# Editing a minibinder against SdhE

The target is the FAD assembly factor SdhE from Methylococcaceae.

Target sequence: MRSFEKLKWRCRRGVVELDILLLHYLETHYLPADQDERNRFAGLLEWEDDELLAVLVGGKKPVVSGFAALIGKIRNVTALS

Starting binder sequence: SNFIEKEAKKIVKLARKKVKKAKSSEQVQEILELLVILRILIKMSGKKTAKKYQKKLEKIADRLKKVIQ

Predicted structure:
């Protein structure tokens, strides 16, 4: 199984609002990202769902400031309605 | 109907309206926040009400997935 597909499975947490943001990032930003950003994303997926919701949907600033840029990119999703 | 179901119905109506108009990242975030609230209300609901609103949540999420960039 390819590492991208393993990450895809880790993005599907069963919390639809997280799944939307994480899968969108993985499919649009992950592959062109540099190694540091990719490593941070993989690390972010180890966080608990409540903490992810607080920073990705709730707008809480991450305790570890090194994740702030990545979290901002994941949150920055627009729509064509 | 009880307070929980009344609030869930209100959240569904608002989220549907916002999905139809969403463009900015702030507008997408507003919808995601409504989905979080709806999930909480579903957890607080009886089995029949929870099943009904889980289906509505999934339909809203599917609609949002189709329009995000």
């Amino acid at each position: 199984m390819r590492s991208f597909e393993k990450l895809k499975w880790r993005c599907r947490r069963g919390v639809v609002e997280l799944d939307i943001l994480l899968l969108h990032y993985l499919e649009t930003h992950y592959l062109p990202a540099d190694q540091d950003e990719r490593n941070r994303f993989a690390g972010l997926l180890e966080w608990e769902d409540d903490e992810l919701l607080a920073v990705l949907v709730g707008g809480k600033k991450p305790v570890v400031s090194g994740f702030a840029a990545l979290i901002g990119k994941i949150r920055n999703v627009t729509a064509l309605s | 109907s009880n307070f929980i179901e009344k609030e869930a119905k209100k959240i569904v109506k608002l989220a549907r309206k916002k999905v139809k108009k969403a463009k900015s990242s702030e507008q997408v975030q507003e919808i995601l926040e409504l989905l979080v609230i709806l999930r909480i209300l579903i957890k607080m609901s009886g089995k029949k009400t929870a099943k009904k609103y889980q289906k509505k949540l999934e339909k809203i999420a599917d609609r949002l997935k189709k329009v995000i960039q």

Every structure and binding outcome here is a computational prediction, and none has been measured in an assay.

## 1. What does L57A do to the starting design?

Leu57, in the binder's third helix, rests against the target's Val16. With alanine there, predicted affinity is essentially unchanged, and the starting design stays. Ala57 has no lasting contact, while binder Gln29 and Val67 gain contacts elsewhere. Either the leucine contributes little or those gains offset its loss.

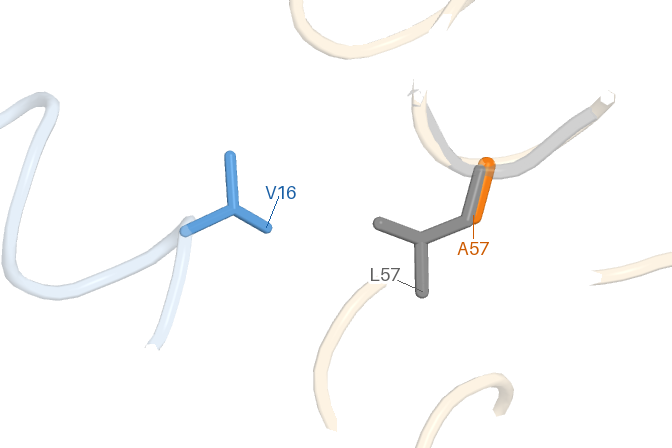
L57A beside target Val16, with the old side chain in gray, the new one in orange and the target in blue. Dashes in these pictures mark polar contacts in a single prediction; the description keeps to bonds found in a majority of the models.

## 2. How do V19D, L32W and V67N fare together?

Binder Val19 grazes target Ser81, and binder Val67 shares a backbone hydrogen bond with target Leu80. Leu32, in the binder's second helix, nestles against target Glu17, Leu21 and Val57. Predicted affinity is far lower, and the edits are dropped. No reliable binding pose emerges. Tryptophan may be too large for the leucine's space, but any of the three edits could be responsible.

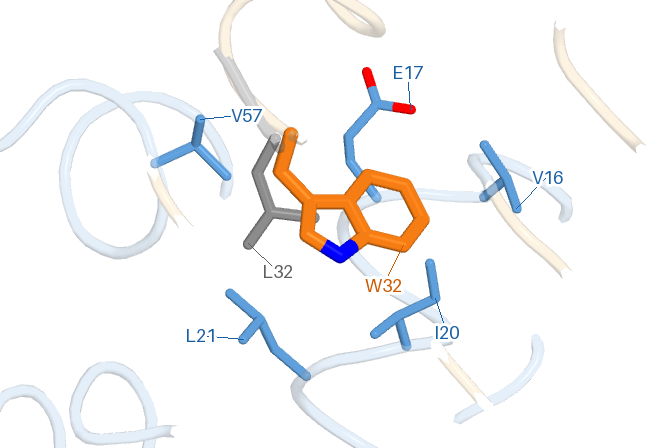
L32W overlaid on the earlier pose, with target Val16, Glu17, Ile20, Leu21 and Val57.

## 3. What happens with Q29W?

Gln29, in the binder's second helix, forms hydrogen bonds with the target's Arg75 and the backbone of its Leu56. The edit is computed to be strongly unfavorable and is set aside. The binder can no longer be placed with confidence, probably because the broad, rigid ring is hard to fit where glutamine sat.

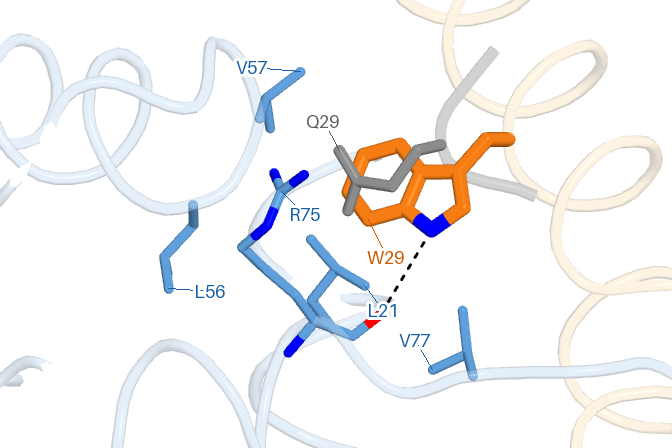
Q29W among target Leu21, Leu56, Val57, Arg75 and Val77.

## 4. What comes of A22G, L32R and E33R?

Ala22, in a binder loop, hydrogen-bonds through its backbone to target Ser81. Binder Leu32 lies against target Glu17, Leu21 and Val57, and neighboring Glu33 just brushes that valine. This combination has much lower predicted affinity and is discarded. With no dependable pose, the cause is uncertain. Arginine at 32 could in principle pair with target Glu17, but burying its charge among hydrophobic side chains may cost more than that returns.

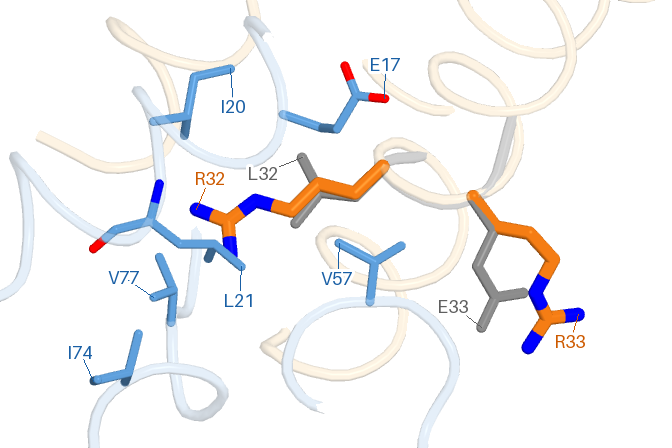
L32R and E33R overlaid on the earlier pose, near target Glu17, Ile20, Leu21 and Val57.

## 5. What is the effect of F3Y and L57Y?

Phe3, in the binder's first helix, has no regular contact with the target, while binder Leu57 leans on target Val16. Predicted affinity is higher, and both edits are carried forward in the best design so far.

Binder Tyr57 keeps the packing on target Val16 and also reaches target Glu17, lying against it and forming a hydrogen bond. Binder Val67 gains contact with target Ala79, and binder Arg39 loses its contact with target Val15. A ring tipped with a hydroxyl suits a hydrophobic patch beside an acid. Since binder Tyr3 still has no partner, L57Y is the likelier contributor, though it is not tested alone.

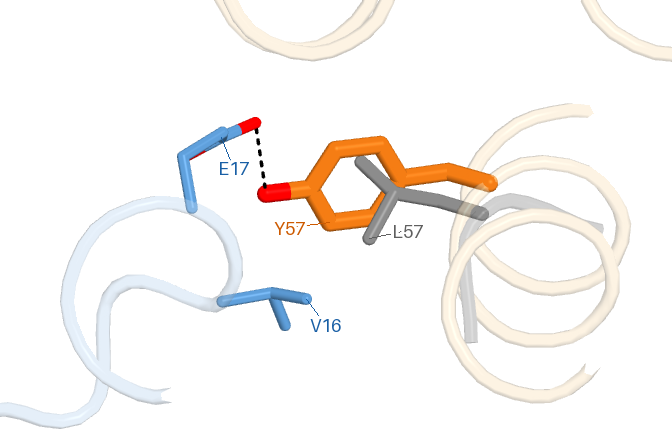
L57Y beside target Val16 and Glu17.

## 6. Where do L32F, E33D and Q69S lead?

Binder Leu32 sits against target Glu17, Leu21 and Val57, with binder Glu33 at the edge of that patch. The binder's last residue, Gln69, makes backbone hydrogen bonds to target His24 and Thr78 and rests on Ala79 and Leu80. The set is computed to be highly unfavorable and is not kept. No trustworthy pose remains. Crowding by the phenylalanine ring is one possibility, inseparable here from the other edits.

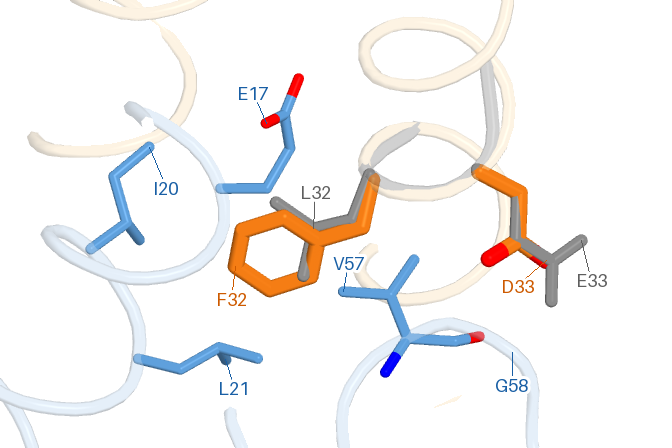
L32F and E33D overlaid on the earlier pose, with target Glu17, Ile20, Leu21, Val57 and Gly58.

## 7. What do K65L and V67L change?

Near the end of the binder's third helix, Lys65 lies on target Ile20, and Val67 touches target Ala79 while bonding to the backbone of Leu80. Predicted affinity is far lower, so neither edit stays.

Binder Leu67 preserves the valine's contacts, but Leu65 hardly reaches target Ile20. Binder Val19 and Ala22 also lose their hydrogen bonds to target Ser81. Lysine's long carbon chain may span a gap that leucine cannot, so a more hydrophobic residue need not pack better.

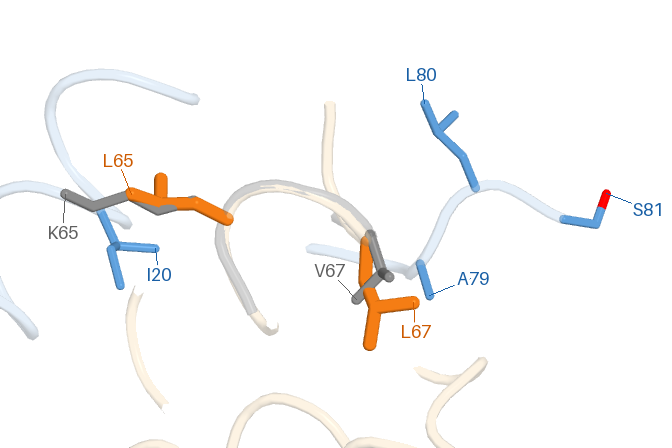
K65L and V67L with target Ile20, Ala79, Leu80 and Ser81.

## 8. How does the binder respond to V36D, R39P and K65R?

Binder Val36 touches target Glu17 and Val57, with a backbone hydrogen bond to the glutamate. Binder Arg39 forms a salt bridge with that same glutamate, and binder Lys65 meets target Ile20. These edits are computed to be very unfavorable and are left behind. There is no convincing pose to inspect. Aspartate could repel target Glu17, and proline both removes a positive charge and tends to break helices.

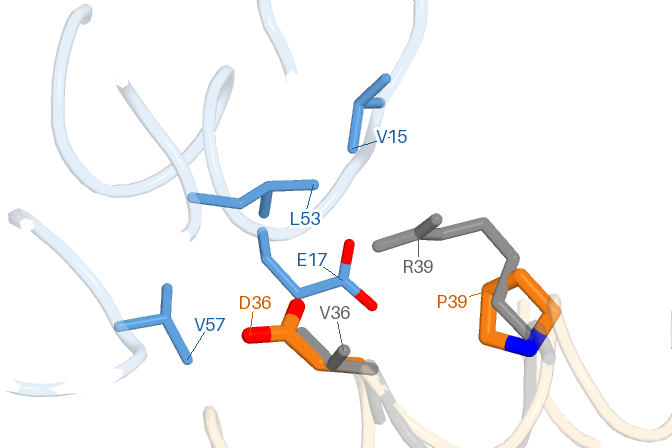
V36D and R39P overlaid on the earlier pose, with target Val15, Glu17, Leu53 and Val57.

## 9. What follows from S25W, V36Y and V67A?

Ser25, early in the binder's second helix, touches and hydrogen-bonds to target Asn76. Binder Val36 contacts target Glu17 and Val57, and binder Val67 contacts target Ala79 and Leu80. Predicted affinity is much lower, and the variant is dropped.

The binder moves to a different pose. Its Trp25 lands on target Ile20, His24, Val77 and Thr78, and its Tyr36 on target Leu53, Val57 and Gly58. Binder Ala67 loses touch, and the bonds to target Ser81 disappear. The large rings may gain their contacts at the expense of the original fit.

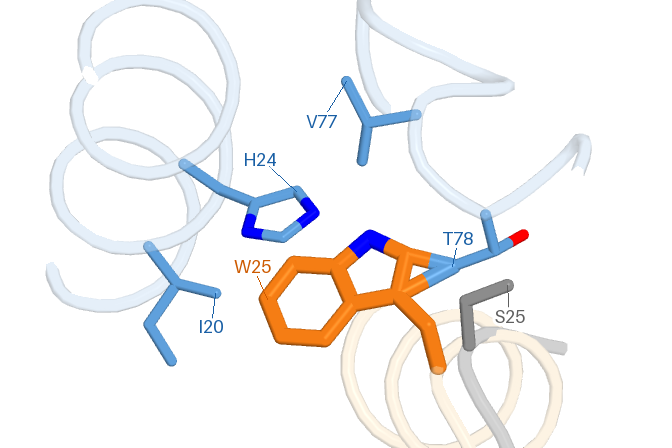
S25W with the old binder overlaid on the new pose, beside target Ile20, His24, Val77 and Thr78.

## 10. What does Q29L do?

In the best design so far, binder Gln29 hydrogen-bonds to target Leu56 and Arg75 and also lies against the arginine. Leucine is computed to be unfavorable, and glutamine stays.

Binder Leu29 packs against target Leu21 and Arg75, but its side chain cannot form hydrogen bonds. Farther away, binder Val19, Ala22 and Lys23 lose backbone bonds to target Ser81 or Ala79. The cost may come from how the whole binder settles around the leucine.

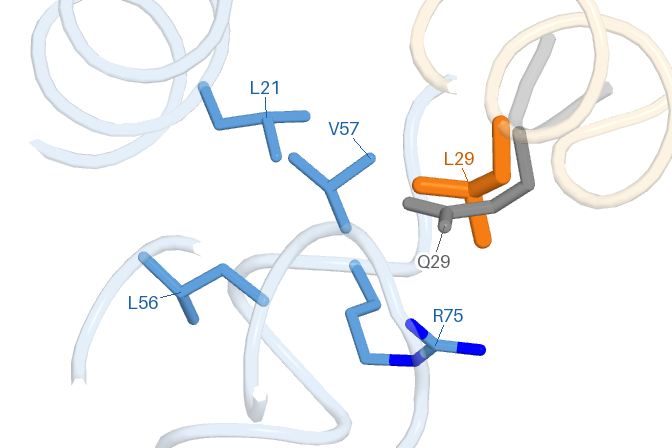
Q29L among target Leu21, Leu56, Val57 and Arg75.

## 11. How does S45A fare?

Ser45 sits in a binder loop with no persistent target contact. Predicted affinity is about the same, and the edit is not adopted. Alanine finds no partner either, which likely explains why removing the hydroxyl matters so little.

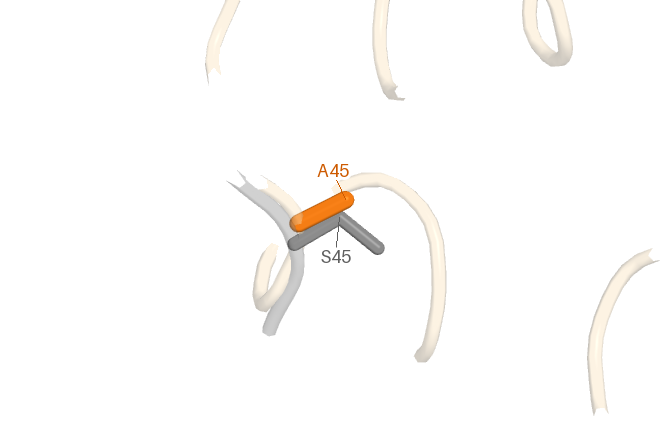
S45A, with no target residue near enough to draw.

## 12. What happens with A61D and Q69I?

Ala61, in the binder's third helix, touches target Val16. Binder Gln69 bonds through its backbone to target His24 and Thr78 and lies on Ala79 and Leu80. The pair gives far lower predicted affinity and is discarded. The pose becomes uncertain. A charge pressed against target Val16 could be costly, though the terminal edit may also matter.

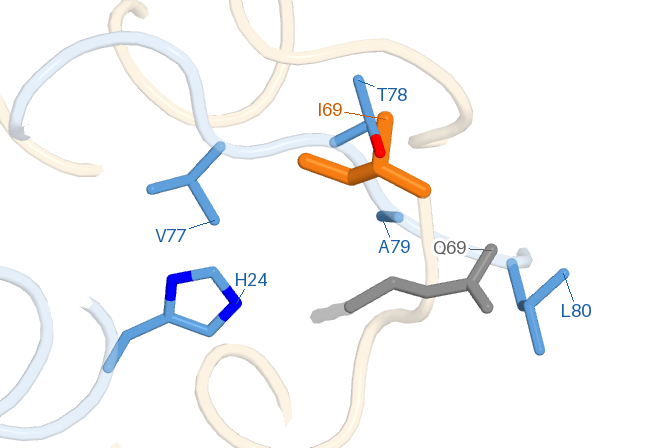
Q69I overlaid on the earlier pose, with target His24, Val77, Thr78, Ala79 and Leu80.

## 13. What comes of E33Q?

Glu33, in the binder's second helix, only skims target Val57. The edit is computed to be favorable and joins F3Y and L57Y in the best design so far.

Binder Gln33 rests on target Val57 and hydrogen-bonds to its backbone, while binder Leu32 gives up its contact with that valine. Glutamine has nearly the shape of glutamate, but it is neutral and can donate a hydrogen bond. Both properties plausibly help beside a hydrophobic residue with an accessible backbone.

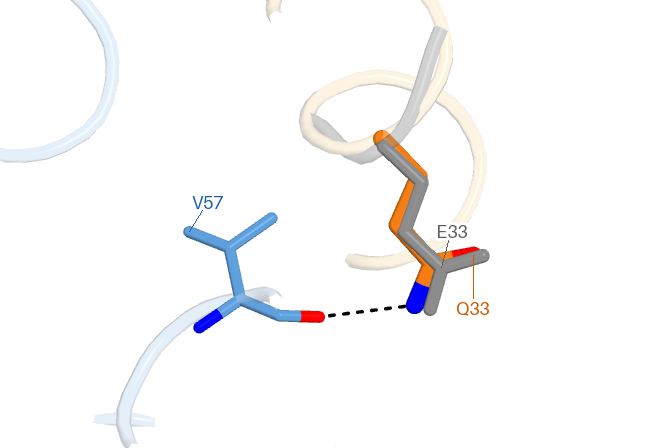
E33Q beside target Val57.

## 14. What is the effect of Q29F?

Binder Gln29 still bonds to target Arg75 and the Leu56 backbone. With phenylalanine, predicted affinity is far lower, and the edit is rejected. The ring touches target Leu21, Val57, Arg75 and Val77. However, binder Ser25 trades target Asn76 for a bond to the Val77 backbone, and binder Gln33 no longer packs against target Val57. As with tryptophan, aromatic bulk seems to disturb the fit.

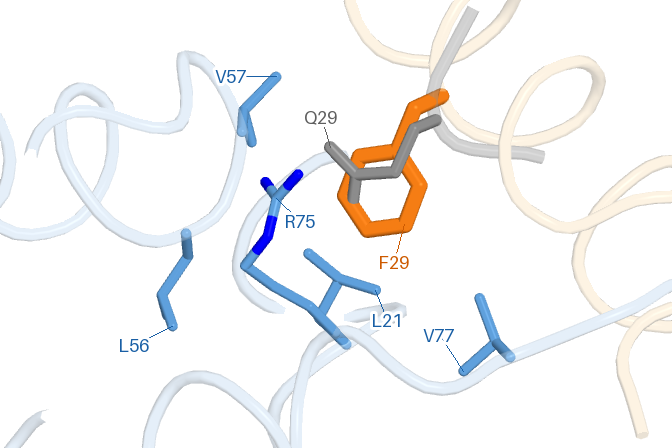
Q29F among target Leu21, Leu56, Val57, Arg75 and Val77.

## 15. Where do Q29I, I37K and M44K lead?

All three lie in the binder's second helix, where Gln29 bonds to target Leu56 and Arg75, and Ile37 and Met44 have no stable target contact. Predicted affinity is higher, so all three edits enter the best design so far.

Binder Ile29 lies against target Leu21 and Arg75. Binder Ser25 adds packing and a backbone bond with target Val77, while binder Ala22 loses a bond to target Ser81. Leucine at 29 had the same partners yet lowered predicted affinity, so those contacts alone do not explain the result. Isoleucine's branching may seat the helix differently, or the lysines, which make no steady contact, may help by replacing hydrophobic side chains with charged ones. The trial cannot separate these effects.

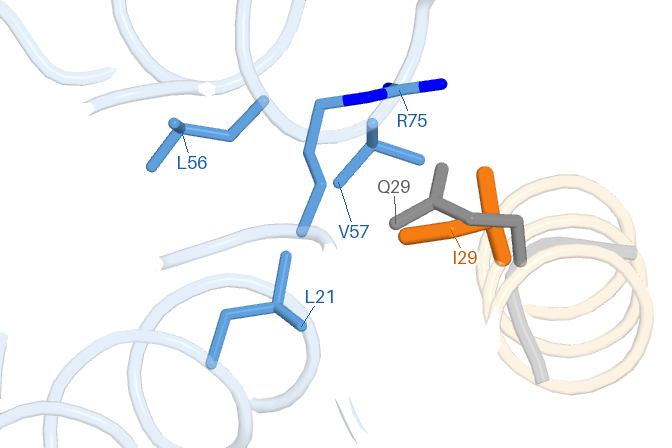
Q29I among target Leu21, Leu56, Val57 and Arg75.

## 16. What do L32H and Y57N change?

Binder Leu32 now touches target Glu17 and Leu21, while binder Tyr57 covers target Val16 and Glu17 and hydrogen-bonds to the latter. The pair is computed to be strongly unfavorable and is dropped. No reliable pose is found. Histidine may be a poor match for the leucine's hydrophobic setting, and asparagine may be too short to stand in for tyrosine.

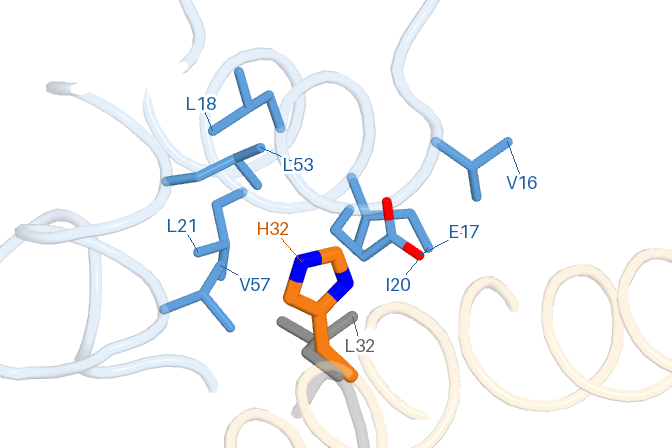
L32H overlaid on the earlier pose, with target residues including Glu17, Ile20, Leu21 and Val57.

## 17. How does the binder respond to Y57W?

Binder Tyr57 offers target Val16 and Glu17 a ring for packing, plus a hydrogen bond to the glutamate. Predicted affinity is lower with tryptophan, so tyrosine stays. Binder Trp57 retains only the contact with target Val16, which suggests that reaching Glu17 matters more than adding ring surface.

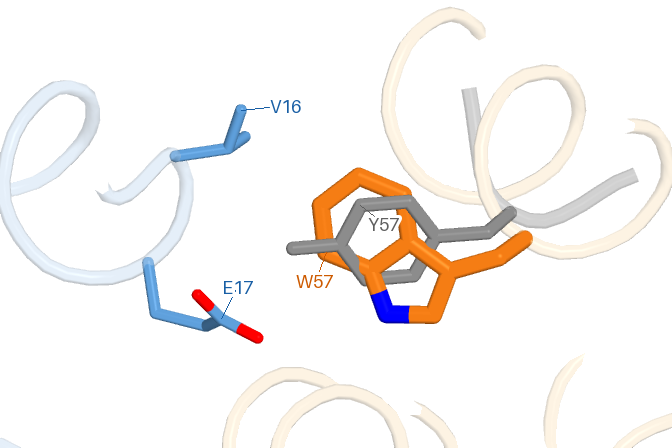
Y57W beside target Val16 and Glu17.

## 18. What follows from K10R, T49A and Y57K?

Binder Lys10 and Thr49 have no lasting target contacts, whereas Tyr57 engages target Val16 and Glu17. Predicted affinity is roughly level, and the edits are not taken up.

Binder Lys57 forms a salt bridge with target Glu17 as binder Arg39 loses its own. Binder Leu32 and Val36 regain contact with target Val57, and the other two edited residues remain uninvolved. The gains and losses appear to cancel, with one salt bridge simply replacing another.

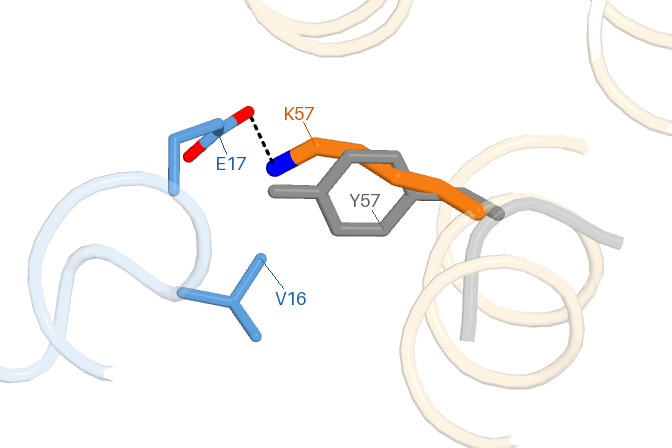
Y57K beside target Val16 and Glu17.

## The final design and what SdhE wants from a binder

The overall best design comes from trial 15 and carries F3Y, Q29I, E33Q, I37K, M44K and L57Y. Its predicted affinity is far higher than the starting design's, and its interface is modelled with confidence.

Final sequence: SNYIEKEAKKIVKLARKKVKKAKSSEQVIEILQLLVKLRILIKKSGKKTAKKYQKKYEKIADRLKKVIQ

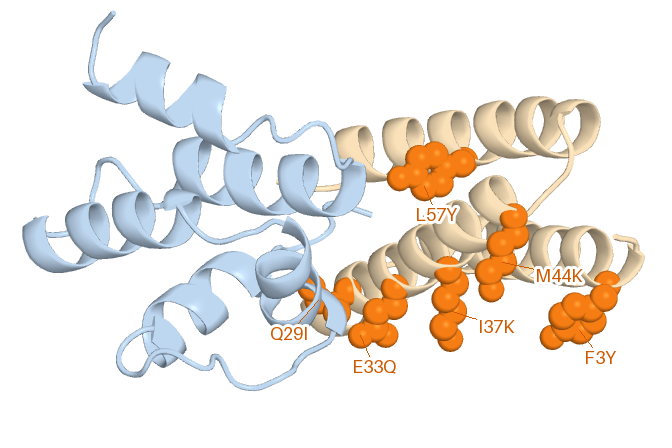
The final complex, with the target in pale blue, the binder in pale orange and the side chains changed from the start as orange spheres.

The predictions favor a binder whose second helix presents compact hydrophobic side chains. Its Val28 meets target Val77, its Ile29 meets target Leu21 and Arg75, and its Leu32, Leu35 and Val36 gather around target Glu17. Aromatic rings at binder position 29 are strongly disfavored, and even leucine falls short of glutamine, while isoleucine is supported only alongside I37K and M44K. Every variant replacing binder Leu32 or Val36 has far lower predicted affinity, although each also carries other edits.

Around that center, the predictions favor well-placed polar groups. Target Glu17 takes a salt bridge from binder Arg39 and a hydrogen bond from binder Tyr57. Position 57 seems best served by a side chain that reaches this acid, as tyrosine and lysine do. Neutral glutamine is preferred to glutamate at binder position 33, where it bonds to the backbone of target Val57, and the binder's small Ser25 engages target Asn76 and Val77.

At the binder's far end, Lys65 lies on target Ile20, and Val67, Ile68 and Gln69 hold target His24 and the loop from Val77 to Leu80 through packing and backbone bonds. The predictions favor leaving this stretch intact and keeping new charges, bulky rings and proline out of the close-fitting face of the second helix, though most of that evidence comes from combined edits.